# Nanobody designs against an AsnC family protein from Palleronia

Target sequence: MMNCVFIHLRCRPGSTYRVADALALKELHSELYSTSGDWDLLMKVYIPEGQDVGRFINDNFLDIEDIERSLTTLTFKAF

Starting nanobody, numbered sequentially along the chain: QVQLQESGGGLVQAGGSLRLSCAASGSSSVINLMGWYRQAPGKEREFVAGIAINGRTNYADSVKGRFTISRDNAKNTVYLQMNSLKPEDTAVYYCAVGLEFYYNGDLDPEEDYDYWGQGTQVTVSS

Predicted starting complex, target first:
Amino acid sequence: MMNCVFIHLRCRPGSTYRVADALALKELHSELYSTSGDWDLLMKVYIPEGQDVGRFINDNFLDIEDIERSLTTLTFKAF
Amino acid sequence: QVQLQESGGGLVQAGGSLRLSCAASGSSSVINLMGWYRQAPGKEREFVAGIAINGRTNYADSVKGRFTISRDNAKNTVYLQMNSLKPEDTAVYYCAVGLEFYYNGDLDPEEDYDYWGQGTQVTVSS
Repeated sequence: MMNCVFIHLRCRPGSTYRVADALALKELHSELYSTSGDWDLLMKVYIPEGQDVGRFINDNFLDIEDIERSLTTLTFKAF
Repeated sequence: QVQLQESGGGLVQAGGSLRLSCAASGSSSVINLMGWYRQAPGKEREFVAGIAINGRTNYADSVKGRFTISRDNAKNTVYLQMNSLKPEDTAVYYCAVGLEFYYNGDLDPEEDYDYWGQGTQVTVSS
């Protein structure tokens, strides 16, 4: 079973599309959007049940240099 | 609305040990930064130790080698093992958490911590 999370990403100025391309190569997300406001990207990701969500995200995003900040929103139920 | 509850404080003789715990509840986000600050009477609040979700830790120079920070992500709980306590360690200890992950950030800026506990008193007698 997979847990769904939403990951907000803040990218270095001018790098949002480079980050989106790098994320596409990771093949982690089901959906990826650019957004307005304090965040540049919003990503929907399914995480295998039983996997530490923080470690999963940390292991997969460490090598994308233009990501400055992230915030990961947990979900509990789909409607 | 993250709520933090510290426990484990108290009175201990110099050279003794205490283990502080802080449980976070109510977060709909992964908690990336967890840390401990302290404030002694008449002093500004100071950083003690921090731990990031990626396992990186940092300690104030005054506690290095004596204090160990750790976290249990399943329980959203941060711990501070305090050994070889000195009277100078007497303070109110505050846990704090930050929701955002800072890929190249330091662990000790107070502005990176979004939620703060009420504090627990640690008193080290001579």

All structures and outcomes here are computed predictions, untested by experiment.

## Round 1: S28A/N32D/Y103F

With S28A/N32D/Y103F, the binder was predicted to grip the target more loosely than the starting design. Binder S28 in CDR1 had made a backbone hydrogen bond with target L74, while N32 had no stable contact. In CDR3, Y103 had lain against target F61 and I67 through S70, hydrogen bonding to S70 and the E68 backbone. The variant could not be placed reliably, leaving the cause unclear.

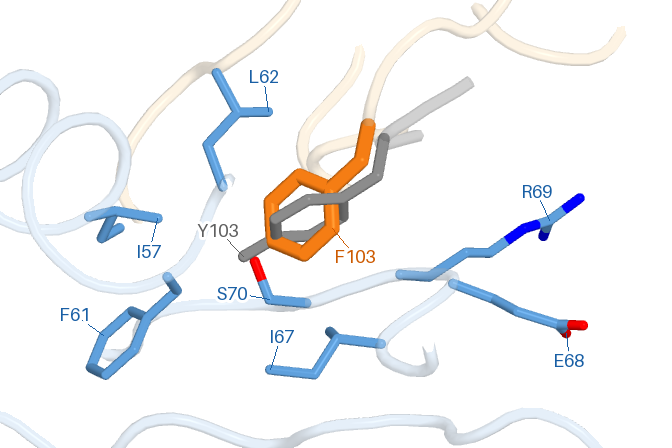
Y103F near target F61, L62 and I67 through S70, with the old side chain gray, the new one orange and target residues blue. These views use one predicted model apiece and draw its polar contacts as dashes; the text goes by what most predictions agree on, which may be fewer bonds.

## Round 2: V30I/Y103L

In terms of predicted binding, V30I/Y103L was a step backward. Binder V30 in CDR1 had nestled against target V53, T72 and L74, pairing its backbone with T72. No trustworthy pose emerged. Isoleucine may have crowded that site, or leucine may have covered less surface than the ring at 103.

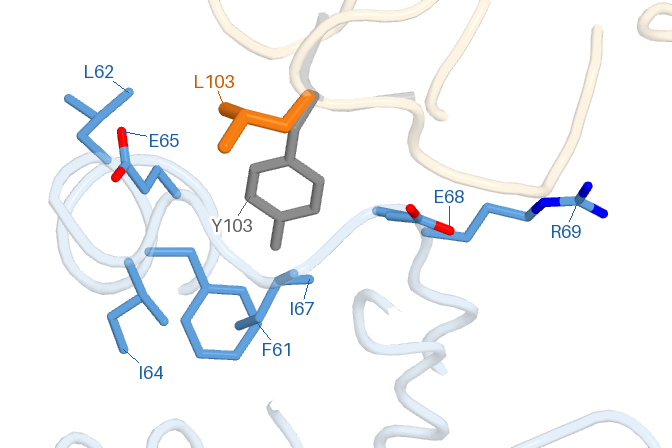
Y103L near target F61, L62, I67 and E68.

## Round 3: S29P/F101M/Y103H

The S29P/F101M/Y103H variant's modelled engagement faded, and its position became uncertain. Binder S29 had only grazed target L71 through L74, while F101 in CDR3 had paired its backbone with target S70. Proline constrains the backbone, methionine removes a ring and histidine is more polar than tyrosine; any could have contributed.

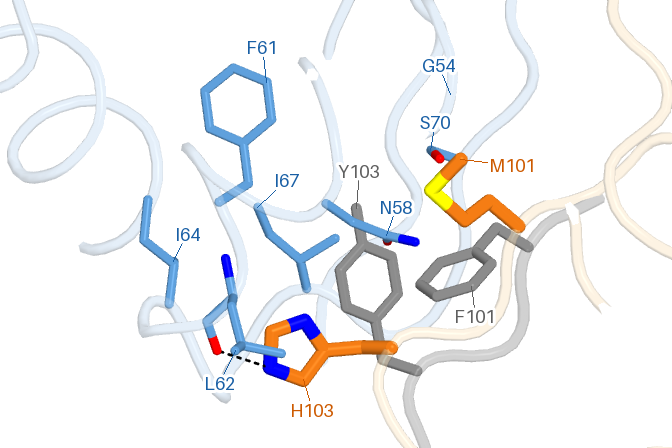
Y103H and F101M near target N58, F61, L62 and S70.

## Round 4: S28Y/N54R/Y103F

Carrying S28Y/N54R/Y103F, the binder was predicted to be much weaker. Its N54 in CDR2 had rested on target N58. Arginine there and tyrosine at 28 both added bulk, but without a dependable pose, no single replacement could be blamed.

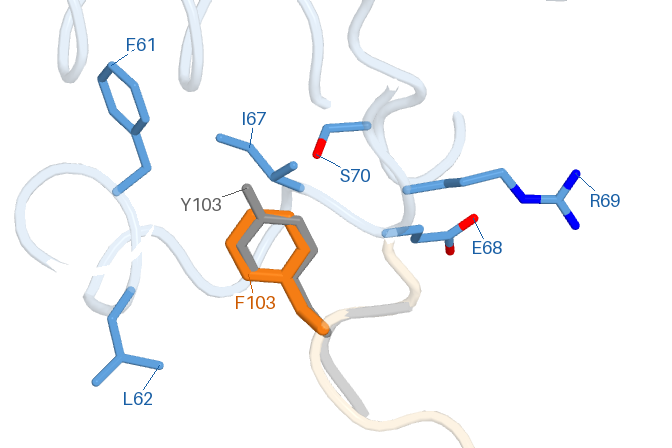
Y103F near target F61, L62 and I67 through S70.

## Round 5: Y103D

Once Y103D was made, the predicted grip loosened, and no convincing pose remained. This lone replacement put a short carboxylate where a ring had covered target F61 and I67, close to the acidic E68. That patch probably needed a large, mostly nonpolar side chain.

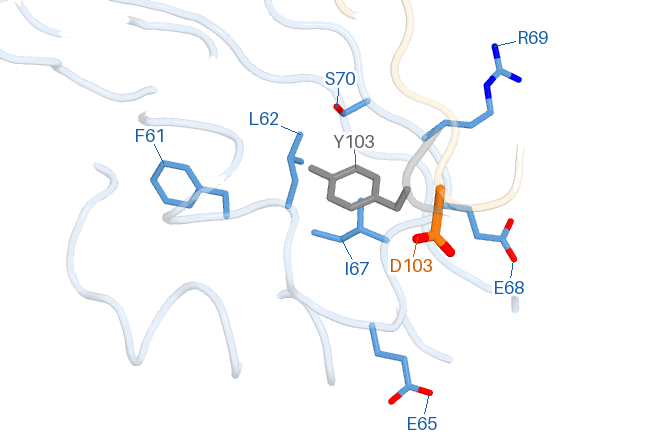
Y103D near target F61, I67, E68 and S70.

## Round 6: V30H/F101Q/Y103E

For computed binding, V30H/F101Q/Y103E was a large step backward. Three hydrophobic or aromatic binder residues became polar or charged, and the complex was no longer well defined. Lost nonpolar burial, against target V53 and L74 or F61 and I67, was a plausible cause.

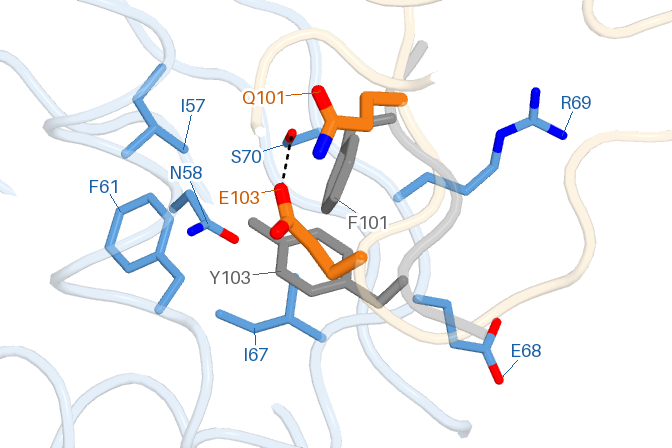
Y103E and F101Q near target I57, N58, F61 and I67.

## Round 7: S28L/S29H

The S28L/S29H variant's predicted engagement intensified, making it the running best. Binder L28 kept the backbone bond to target L74 and reached F76. H29 lay against target L71 and T73 and hydrogen bonded to T73, where serine had merely brushed past. The larger side chains may have added surface along this strand and loop, though their contributions were not separated.

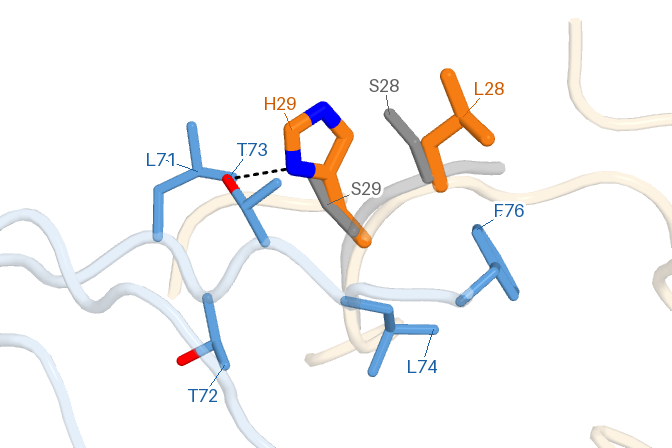
S29H and S28L beside target L71 through L74 and F76.

## Round 8: N32Q/E100M

Carrying N32Q/E100M, the binder was expected to be weaker than the running best. At binder position 32, both amides made only glancing contact near target S70. In CDR3, M100 still leaned on target W39 but lost glutamate's salt bridge to R69. That missing charge pair was the likelier cause.

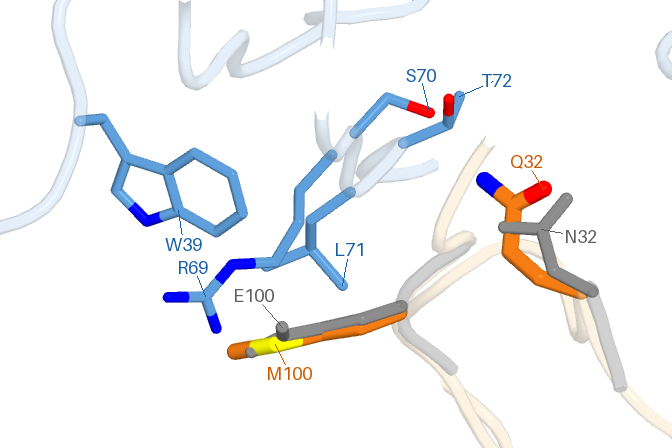
E100M and N32Q near target W39, R69, S70 and T72.

## Round 9: Y102L/Y103F/G105N

With Y102L/Y103F/G105N, the binder was predicted to grip more tightly, and all three replacements were carried forward. Binder L102 rested on target R69 as tyrosine had, and position 105 still had no persistent contact. F103 gave up the hydrogen bond to target S70, kept the E68 backbone bond, and covered both F61 and L62, where tyrosine in the running best had reached L62 but not F61.

In CDR2, binder I53 gained contact with target V53, while binder N54 gained contact with target G54 and a backbone hydrogen bond to N58. The binder may have seated more closely overall. Y103F had also appeared in two weaker combinations, so its effect could not be read alone.

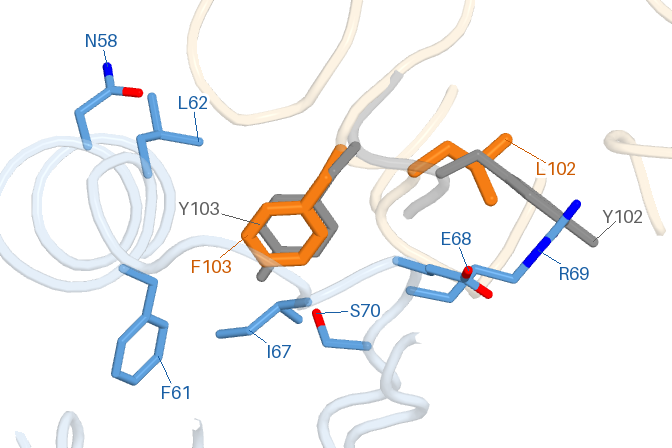
Y103F and Y102L near target F61, L62, I67 and R69.

## Round 10: V30T/N32V/L99F

In modelled binding, V30T/N32V/L99F fell far behind the running best and gave no reliable pose. Threonine brought a hydroxyl into binder V30's largely nonpolar site by target V53 and L74. Binder N32 had only skimmed target I57 and S70, and L99 in CDR3 had skimmed S70 and L71. Replacing those two might have disturbed the loops' shape.

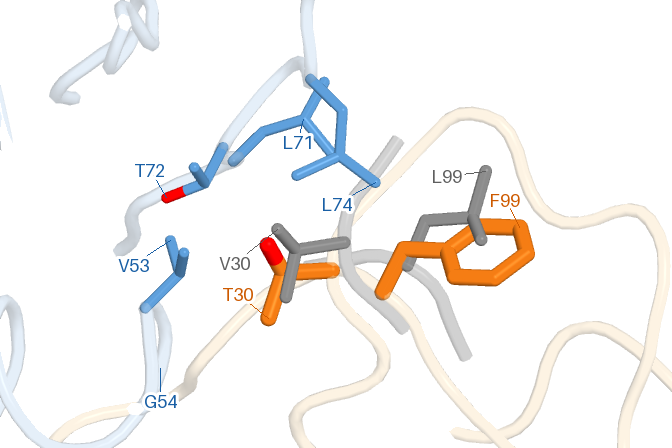
V30T and L99F near target V53, L71, T72 and L74.

## Round 11: L28I/V30S/N54I

The L28I/V30S/N54I variant's predicted engagement weakened. Binder I28 preserved the backbone bond to target L74. S30 held on to target T72 but lost valine's contacts with V53 and L74. Binder I54 still touched target G54 and N58 but lost asparagine's hydrogen bonds to N58. Either loss could have mattered.

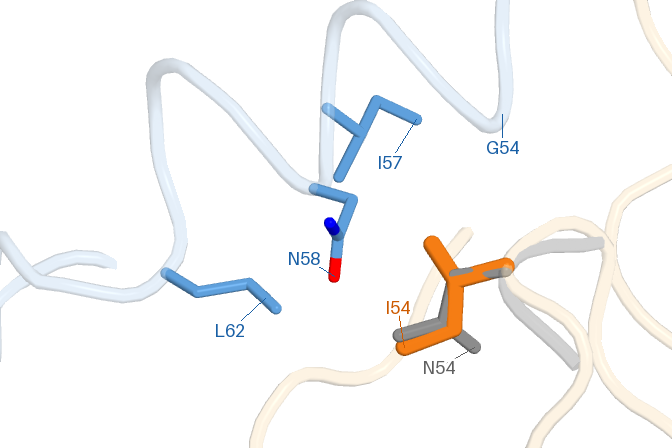
N54I near target G54, I57, N58 and L62.

## Round 12: A52L

Carrying A52L, the binder was predicted to be stronger, and it became the running best. Neither alanine nor leucine at this CDR2 position touched the target consistently. Elsewhere, binder N54 lost its backbone bond to target N58, and binder E100 lost a contact with target L71. The contacts did not explain the gain; better support for the loops was one possibility.

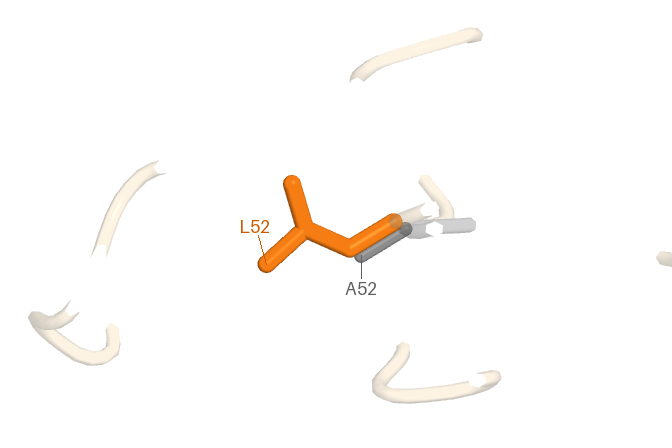
A52L, with no target residue close enough to draw.

## Round 13: L28I/F103W

Once L28I/F103W was made, the predicted grip was about as tight as before, so the running best stayed. Binder I28 retained the bond to target L74. W103 kept phenylalanine's contacts and added a hydrogen bond to the backbone of target L62. The site apparently had room for a larger ring, without net benefit in this pairing.

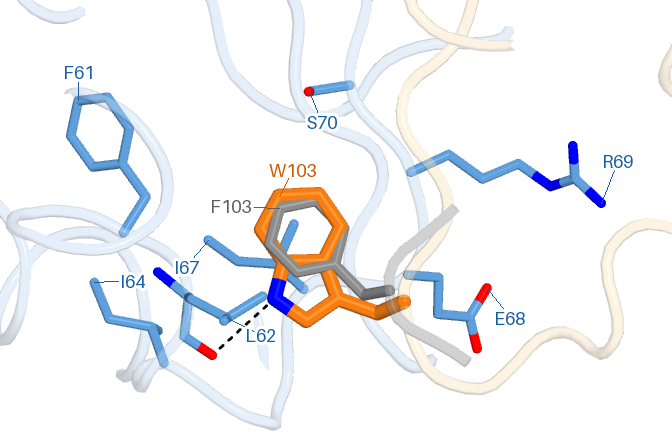
F103W near target F61, L62 and I67 through S70.

## Round 14: F101R

For predicted binding, F101R was a major setback. Binder F101 had by now settled against target I57 and L62. Arginine kept the S70 backbone bond but traded that packing for a hydrogen bond to target N58. Binder E100 regained target L71, yet binder I53, N54 and F103 lost target V53, G54 and F61, respectively. The ring had probably anchored a hydrophobic cluster that a charged side chain could not sustain.

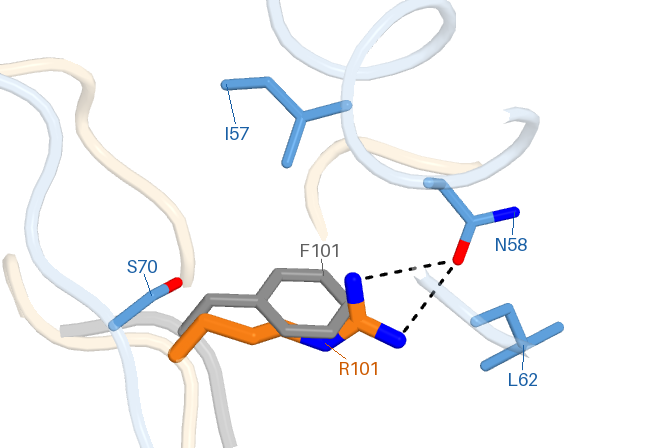
F101R near target I57, N58, L62 and S70.

## Round 15: L99P

The L99P variant's computed engagement dropped sharply, leaving no credible pose. Binder L99 had made only slight contact with target S70 and L71, so the damage was probably conformational. Proline restricts the backbone and removes its amide hydrogen, here just ahead of the contacting stretch of CDR3.

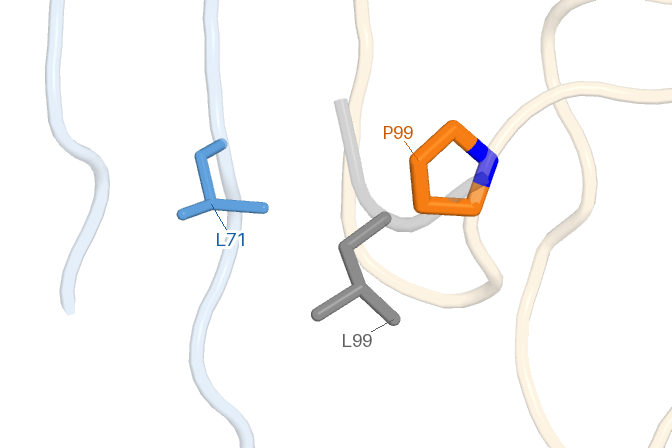
L99P beside target L71.

## Round 16: H29S

Carrying H29S, the binder was predicted to bind much like the running best, which was kept. Restoring serine gave up the packing on target L71 and T73 and the T73 hydrogen bond. Those contacts apparently added little in this background.

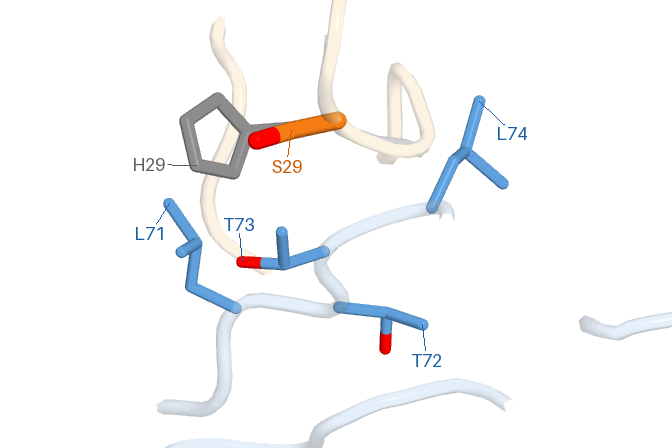
H29S beside target L71 through L74.

## The best design and what the target wants

The best design came from round 12 and carried S28L/S29H/A52L/Y102L/Y103F/G105N. It had a confidently modelled interface and was predicted to bind far better than the starting nanobody.

Its sequence: QVQLQESGGGLVQAGGSLRLSCAASGSLHVINLMGWYRQAPGKEREFVAGILINGRTNYADSVKGRFTISRDNAKNTVYLQMNSLKPEDTAVYYCAVGLEFLFNNDLDPEEDYDYWGQGTQVTVSS

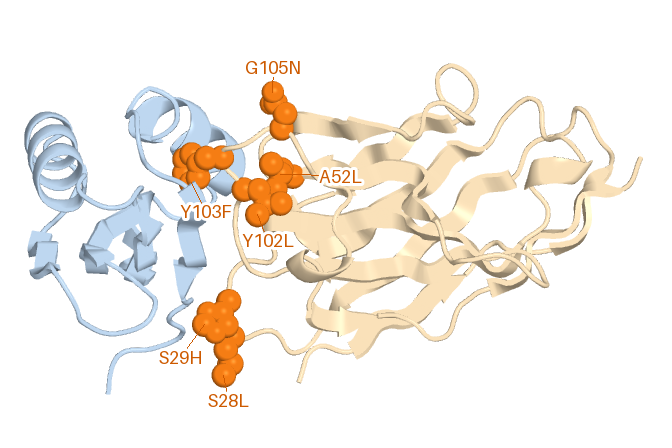
The final complex, with the target pale blue, the binder pale orange and side chains differing from the start as orange spheres.

The predictions favored a binder that paired its backbone with the target's E68 to L74 stretch: binder 103 with E68, 101 with S70, 30 with T72 and 28 with L74. Around those bonds, they favored nonpolar side chains: phenylalanine at binder 101 against target I57 and L62, phenylalanine or tryptophan at 103 against F61, L62 and I67, and valine at 30 against T72 and L74. Every variant replacing V30 fared worse, though always with other replacements present.

Target R69 suited acidic partners. In the final model it formed salt bridges with binder E100 and D112, and E100 also paired with target R10. Binder I53 and N54 covered the target helix around V53, G54 and N58, with asparagine supplying a hydrogen bond. Leucine at binder 52 was favored despite lacking steady contact, while 29 accepted histidine or serine.

The clearest things to avoid, by these predictions, were aspartate at binder 103, arginine at 101 and proline at 99. An added hydrogen bond did not make up for lost hydrophobic packing.